Student: A phenylalanine in a target loop stands out at this site, beside strands bearing both hydrophobic and charged residues. The target is a TriTu family immunity protein from Bacillales: MLTLLKEWLSQNEKKLEGLGIKLDDLTYSVEGSPDPSLSVDHVSDSSMGRITVWSSKKIDIEVIDFNTGDTKLYEQKEITDDFPNFDLLLENYVKNMQ

The starting binder is a nanobody, numbered sequentially along its chain: QVQLQESGGGLVQAGGSLRLSCAASGNLYNGLFIGWYRQAPGKEREFVAAITRRGSTIYADSVKGRFTISRDNAKNTVYLQMNSLKPEDTAVYYCASRSPSYWGQGTQVTVSS

In silico complex, binder last:
Amino acid sequence: MLTLLKEWLSQNEKKLEGLGIKLDDLTYSVEGSPDPSLSVDHVSDSSMGRITVWSSKKIDIEVIDFNTGDTKLYEQKEITDDFPNFDLLLENYVKNMQ
Amino acid sequence: QVQLQESGGGLVQAGGSLRLSCAASGNLYNGLFIGWYRQAPGKEREFVAAITRRGSTIYADSVKGRFTISRDNAKNTVYLQMNSLKPEDTAVYYCASRSPSYWGQGTQVTVSS
């Protein structure tokens, strides 16, 4: 799960930058965590975003609007597929980060 | 137990400077970002500036080049240095933390002409 998200980020970096969405931070859970996670922060002119995935196939997505300070998007999901389509999973994230 | 505390507001002449401080509890300080917002009488609250955990900064167009947001991680404090102040900058300035979401009580900034 974590490696799949990181691969998607690498493959989509130029697309996201072309939309004004820049990578700000990558944070892995501590070594030895019972449910390892990867958290990814993005920044745009309008918004701050975070994607978190867990090895247990959970995903959290959050986007906050800088102008209002309000949450634009908040999703918590369980992923049923071992090889999820991140283009679909993150479609609303990318839309709200613009 | 959980707090954001603004300070540093006051009266200043046009062209002058002020430095606002936002002292935050540890969980608010390490949220997704800390931002400054302002509200003038009869107007909607507007964004001023934000700083992320990694120190990336975002500014409203109206303050770019005049205001600088910064953070001191040893003191869990975010600063807004406001230079070249104009009467249009007169407002109550609010500090906000996100994830978790929390707003301060505000500090008045008045810029006289």
């Amino acid at each position: 799960m974590l490696t799949l998200l990181k691969e998607w980020l690498s493959q989509n970096e130029k697309k996201l930058e072309g939309l004004g969405i820049k990578l700000d931070d990558l944070t892995y859970s501590v070594e030895g965590s019972p449910d390892p996670s990867l958290s990814v922060d993005h920044v745009s002119d309008s918004s701050m975003g975070r994607i978190t995935v867990w090895s247990s196939k959970k995903i959290d997505i959050e986007v906050i609007d800088f102008n209002t300070g309000d949450t634009k998007l908040y999703e918590q999901k369980e992923i049923t597929d071992d090889f999820p389509n991140f283009d679909l999973l993150l479609e609303n994230y990318v839309k709200n980060m613009q | 137990q959980v707090q954001l505390q603004e300070s540093g507001g006051g009266l200043v002449q046009a062209g002058g400077s002020l430095r606002l401080s936002c002292a935050a509890s540890g969980n608010l300080y390490n949220g997704l970002f800390i931002g400054w917002y302002r509200q003038a009488p009869g107007k909607e609250r507007e964004f001023v500036a934000a700083i992320t955990r990694r120190g990336s900064t975002i500014y409203a167009d109206s303050v770019k080049g005049r205001f600088t947001i910064s953070r001191d991680n040893a003191k869990n404090t975010v600063y807004l240095q406001m230079n070249s102040l104009k009467p249009e900058d007169t407002a109550v300035y609010y500090c906000a933390s996100r994830s978790p979401s929390y707003w301060g009580q505000g500090t008045q900034v008045t810029v006289s002409s």

How do they meet?

Tutor: The complexes are modeled, so every structure and binding outcome here is a prediction rather than a measurement. That phenylalanine, target Phe66, lies against binder Phe33, Phe47, Ala50 and Ile58, while binder Tyr37 hydrogen-bonds to its backbone. The best design so far, initially this one, is our reference.

Student: In the binder's CDR1, Leu32 rests on target Met48, Arg50 and Ile64; in CDR3, Ser99 grazes target Glu62. What do Leu32Val and Ser99Met do?

Tutor: Together they are predicted to be damaging. Met99 reaches target Gly49, Arg50, Glu62 and Ile64, but Val32 keeps only Arg50. Valine may be too short, though neither swap is isolated.

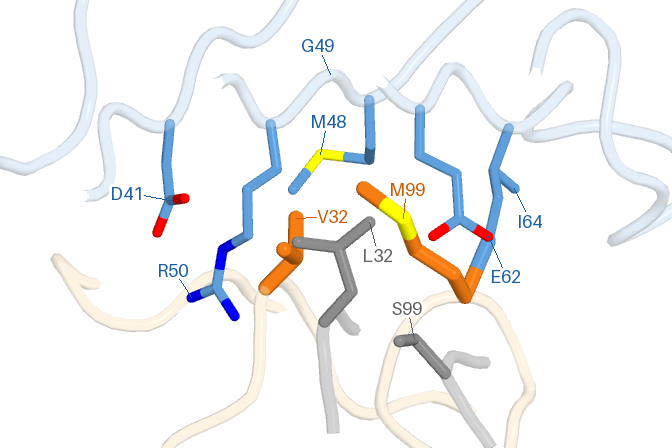
Leu32Val and Ser99Met near target Met48, Arg50, Glu62 and Ile64, with old side chains gray, new ones orange and target residues blue. The close-ups each come from a single predicted structure, whose polar contacts are dashed; the discussion ignores those that don't recur across predictions.

Student: Binder Arg53, in CDR2, sits near the similarly charged target Arg50. How about Arg53Trp with Leu32Ile?

Tutor: That is predicted to be severely damaging. No reliable pose emerges, so contacts cannot explain it.

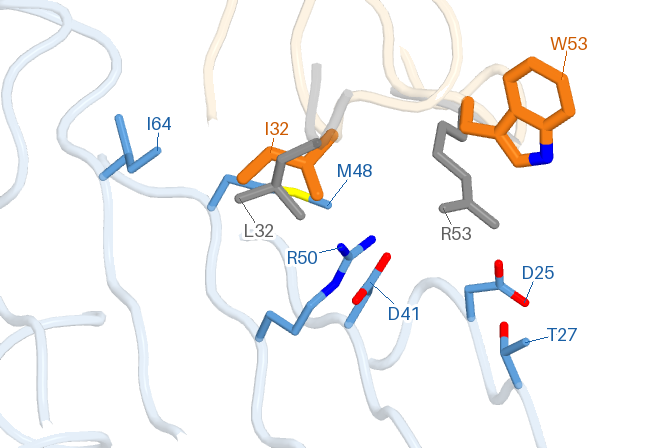
Leu32Ile and Arg53Trp, laid onto the earlier pose, near target Asp25, Met48 and Arg50.

Student: Binder Ile58, in CDR2, contacts target Val43 and Phe66. And Ile58Gly?

Tutor: It is predicted to be damaging. The pose is uncertain, but glycine presumably removes useful hydrophobic packing.

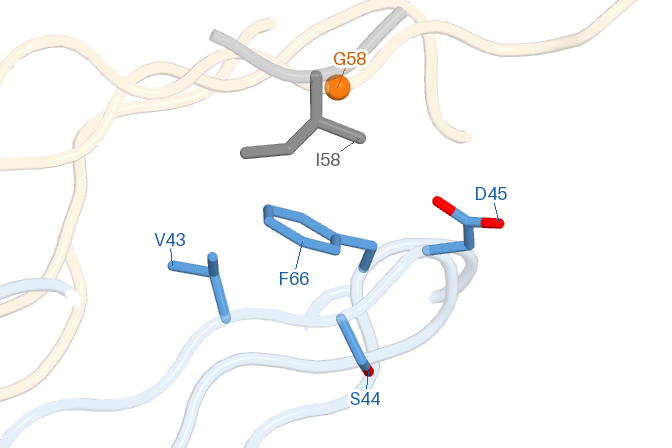
Ile58Gly beside target Val43 and Phe66.

Student: In CDR2, Thr52 hydrogen-bonds to target Asp24 and touches Met48, while binder Arg54 meets target Asp24 and salt-bridges to Asp25. What of Thr52Pro with Arg54Gly?

Tutor: The pair is predicted to be advantageous and gives the new reference. Pro52 sits against target Asp24 and Met48, and Gly54's backbone hydrogen-bonds to Asp24, though binder Tyr37 leaves target Gly69. Rigid proline and pliable glycine may shape the loop well enough to outweigh the lost salt bridge.

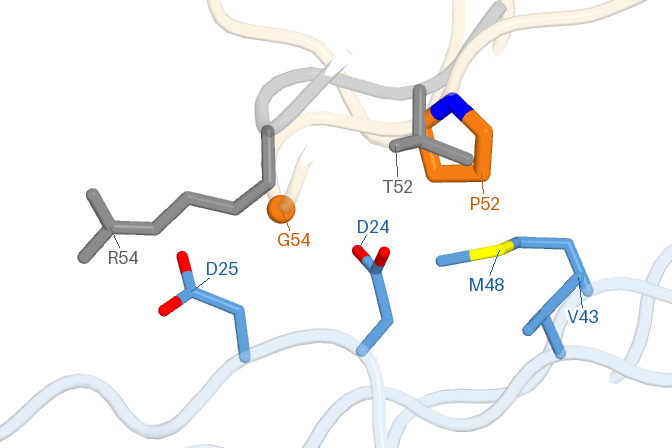
Thr52Pro and Arg54Gly near target Asp24, Asp25 and Met48.

Student: Binder Leu32 and Pro52 now both touch target Met48. What happens with Leu32Tyr and Pro52Arg?

Tutor: They are predicted to be highly damaging. Tyr32 hydrogen-bonds to target Asp24 and Arg52 salt-bridges to it, but the pose shifts, and binder Phe33 and Ala50 lose target Phe66. The new polar contacts probably cannot repay the lost packing.

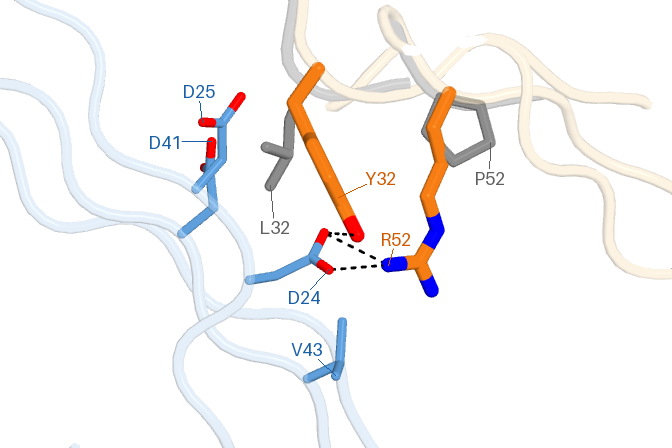
Leu32Tyr and Pro52Arg near target Asp24 and Asp41, with the old binder laid onto the new pose.

Student: Neither Gly31 nor Ile34, in CDR1, contacts the target consistently. Do Gly31Ala and Ile34Met matter?

Tutor: This variant is predicted to be advantageous and becomes the reference. Ala31 just brushes target Arg50, and Met34 makes no lasting contact. However, binder Asn30's backbone now hydrogen-bonds to Arg50, and binder Arg53 meets target Thr27, suggesting an indirect effect on loop shape.

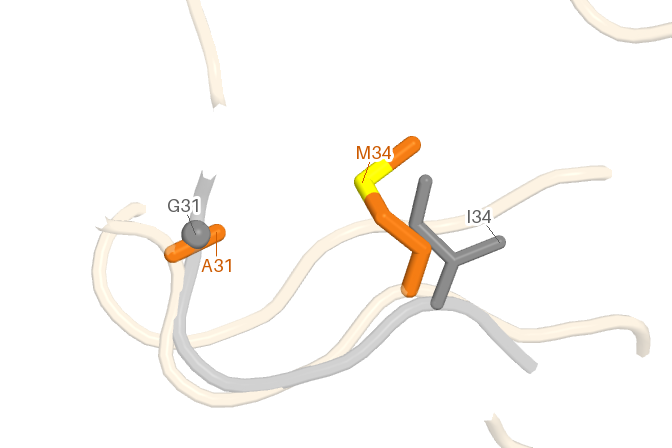
Gly31Ala and Ile34Met, with no target residue close enough to draw.

Student: Binder Gly54 and Ser56 each hydrogen-bond to target Asp24. How do Gly54Asp and Ser56Ala fare?

Tutor: The combination is predicted to be very damaging. There is no dependable pose, though repulsion from target Asp24 and Asp25 could contribute.

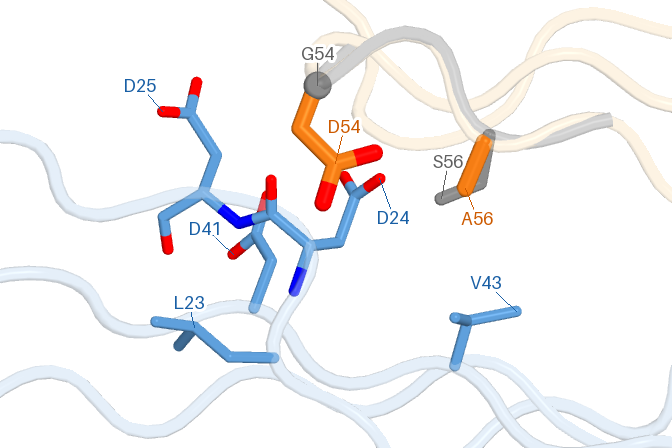
Gly54Asp and Ser56Ala, laid onto the earlier pose, near target Asp24 and Asp25.

Student: And Gly54His alone, at that backbone contact with target Asp24?

Tutor: That swap is predicted to be strongly damaging. His54 hydrogen-bonds to target Asp25 instead, while binder Ser56 loses its bond to Asp24, and binder Leu32 and Arg53 lose packing on target Ile64 and Thr27, respectively. A side chain here may disturb a turn that suits glycine.

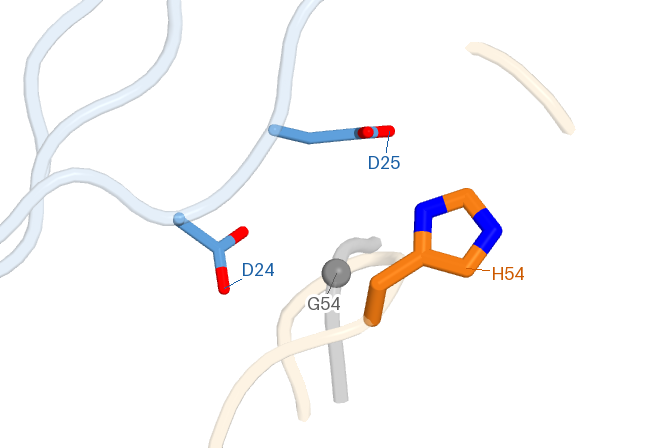
Gly54His beside target Asp24 and Asp25.

Student: Binder Ala31 only skims target Arg50. What about Ala31Asn?

Tutor: Asparagine is predicted to be damaging. It finds no stable partner, binder Asn30 loses its bond to Arg50, and binder Phe33 and Arg53 lose some packing. Perhaps the larger, polar side chain unsettles CDR1.

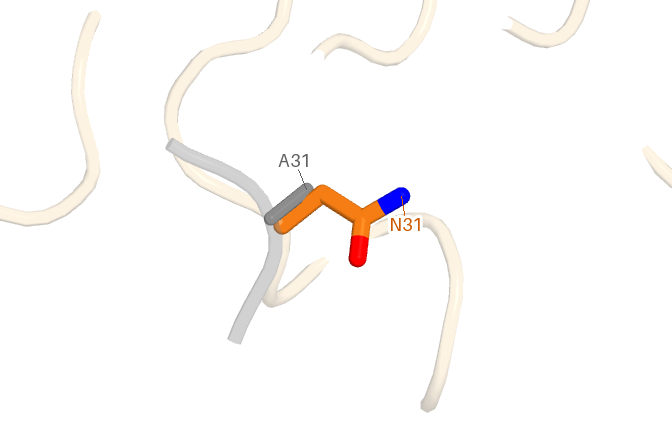
Ala31Asn, with no target residue within drawing range.

Student: What does Ser56Ala do by itself, where serine bonds to target Asp24?

Tutor: Alone, it is predicted to be damaging. Ala56 hardly reaches Asp24, and the missing hydroxyl is a plausible cause. The earlier pair fares worse still, suggesting that Gly54Asp adds its own cost.

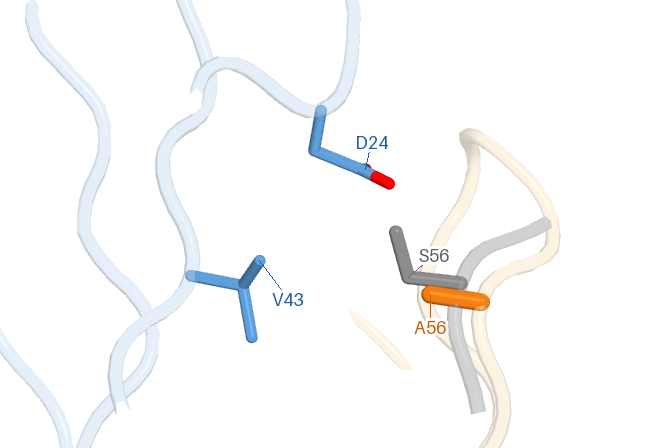
Ser56Ala near target Asp24 and Val43.

Student: Binder Leu32 now touches target Asp41, Met48, Arg50 and Ile64, and binder Gly54 keeps its backbone bond. What of Leu32Met with Gly54Phe?

Tutor: These swaps are predicted to be severely damaging. No trustworthy pose results, although the histidine variant makes losing glycine a reasonable suspect.

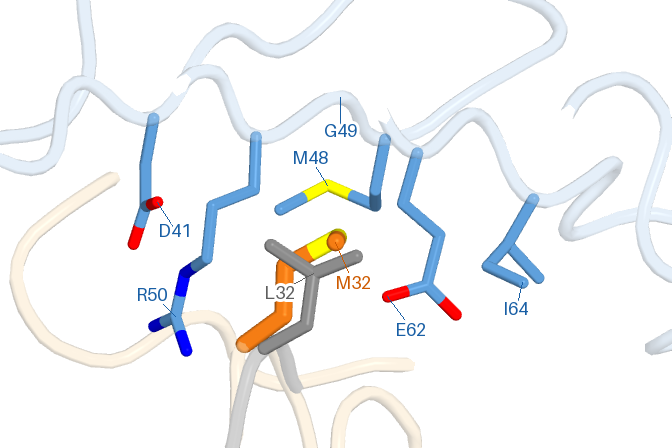
Leu32Met near target Asp41, Met48, Arg50 and Ile64.

Student: And Gly54Gln with Ile58Ser, changing the binder's contacts with target Asp24, Val43 and Phe66?

Tutor: This too is predicted to be very damaging, with the pose unresolved. Both the turn and the hydrophobic packing may suffer.

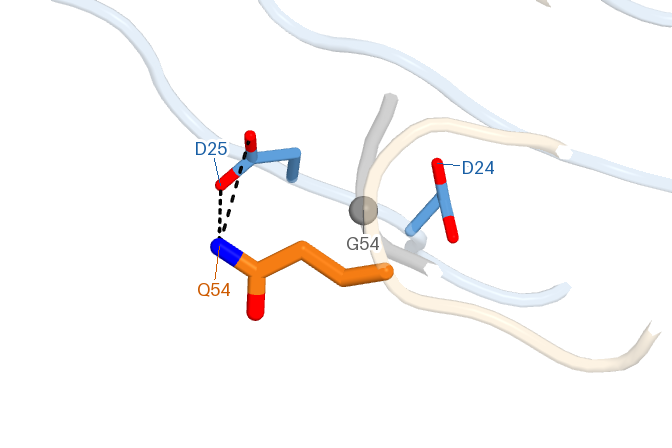
Gly54Gln beside target Asp24 and Asp25.

Student: Binder Arg53 now salt-bridges to target Asp25 and hydrogen-bonds to Thr27, still near target Arg50. How does Arg53Lys compare?

Tutor: Lysine is predicted to be advantageous and joins the reference. It keeps both polar interactions without the close approach to Arg50, probably easing repulsion.

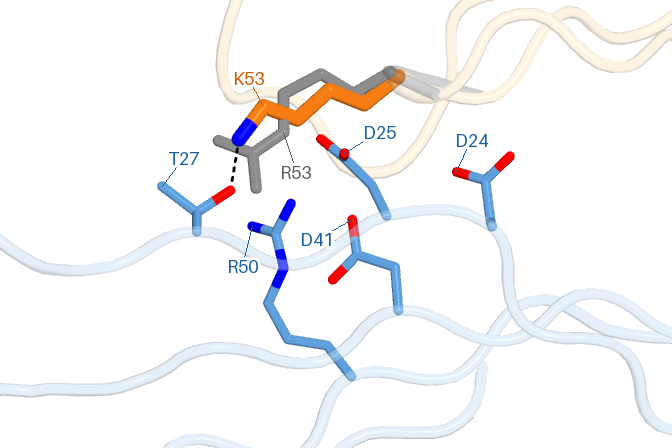
Arg53Lys among target Asp25, Thr27 and Arg50.

Student: In this reference, binder Ser99 hydrogen-bonds to target Glu62. What follows from Ser99Gly?

Tutor: The change is predicted to be highly damaging. Gly99 merely grazes target Gly69. Binder Arg98 gains a salt bridge to Glu62, but binder Asn30 loses its bond and Leu32 some packing. Serine's hydroxyl may help hold the neighboring loops in place.

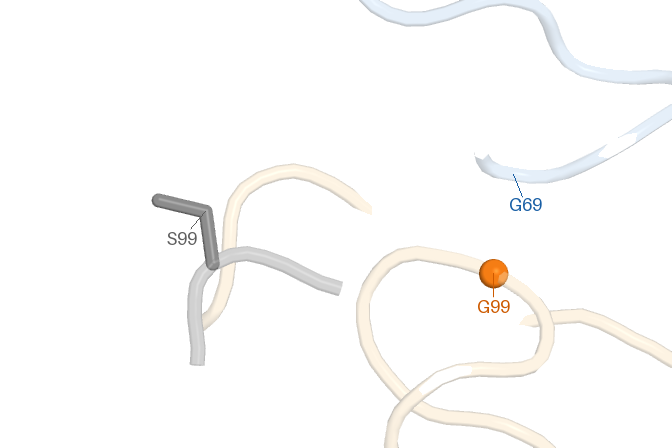
Ser99Gly near target Gly69, with the old binder laid onto the new pose.

Student: Thr57 in CDR2 has no regular target contact, while Arg98 in CDR3 lies on target Ile64 and hydrogen-bonds to Gly69's backbone. What about Thr57Leu with Arg98Met?

Tutor: The pair is predicted to be strongly advantageous, so the reference takes both. Met98 nestles against target Ile64 and Gly69, and binder Pro52 gains target Val43. Binder Ala50 leaves target Phe66, and binder Ser56 loses its Asp24 bond, which thus seems dispensable here. Uncharged methionine may suit this hydrophobic patch, but neither swap can take sole credit.

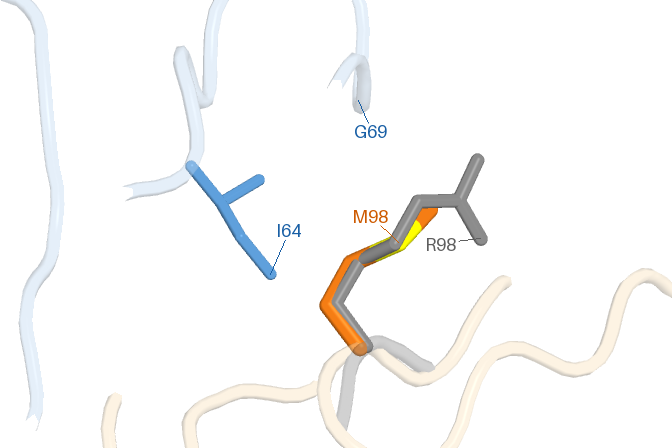
Arg98Met beside target Ile64 and Gly69.

Student: Binder Leu32 contacts target Asp41, Met48, Gly49, Arg50 and Ile64. How does Leu32Phe do?

Tutor: It is predicted to be severely damaging. Phe32 touches the same residues, but despite gains elsewhere, binder Asn30 loses its bond to target Arg50, binder Pro52 leaves target Asp24, and binder Met98 leaves target Ile64. The ring may be too bulky.

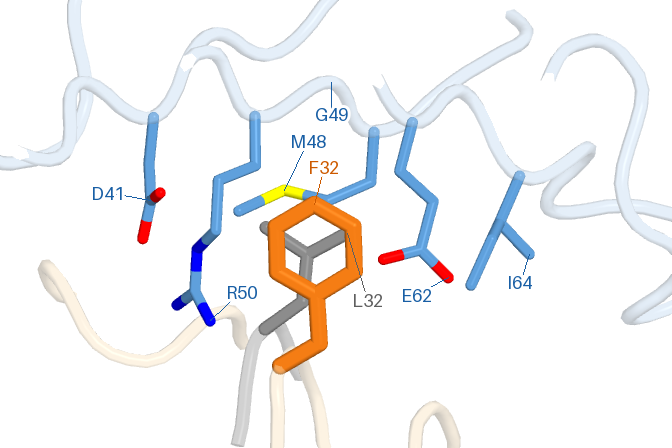
Leu32Phe near target Asp41, Met48, Arg50 and Ile64.

Student: Which design is best overall?

Tutor: The one carrying Gly31Ala, Ile34Met, Thr52Pro, Arg53Lys, Arg54Gly, Thr57Leu and Arg98Met. Its interface is confidently modeled, and it is predicted to bind far better than the start: QVQLQESGGGLVQAGGSLRLSCAASGNLYNALFMGWYRQAPGKEREFVAAIPKGGSLIYADSVKGRFTISRDNAKNTVYLQMNSLKPEDTAVYYCASMSPSYWGQGTQVTVSS

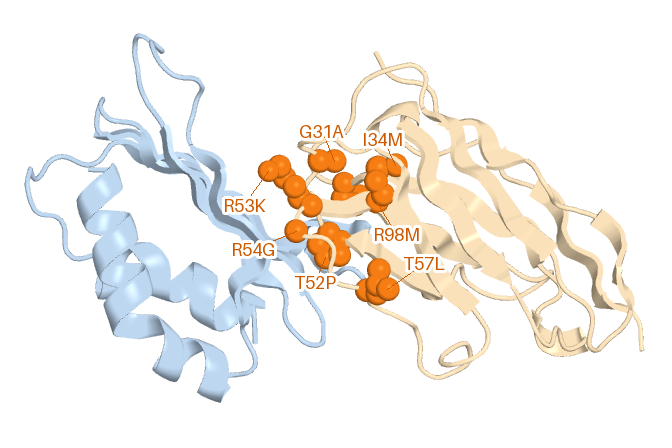
The whole final complex, target pale blue and binder pale orange, with side chains that differ from the start as orange spheres.

Student: So what does this target want from a binder?

Tutor: The predictions favor hydrophobic cover of target Met48, Ile64 and Phe66 by binder Leu32, Phe33, Phe47, Ile58 and Met98, with binder Tyr37 bonding to Phe66's backbone. Beside target Asp24 and Asp25, they favor a CDR2 with proline at 52, positive lysine at 53 and glycine at 54. They also favor small alanine at binder position 31, serines at 56 and 99, and binder Asn30's backbone bond to target Arg50. They disfavor side chains at 54, stripping 58 or 99 to glycine, and replacing Leu32, although only phenylalanine is assessed there alone.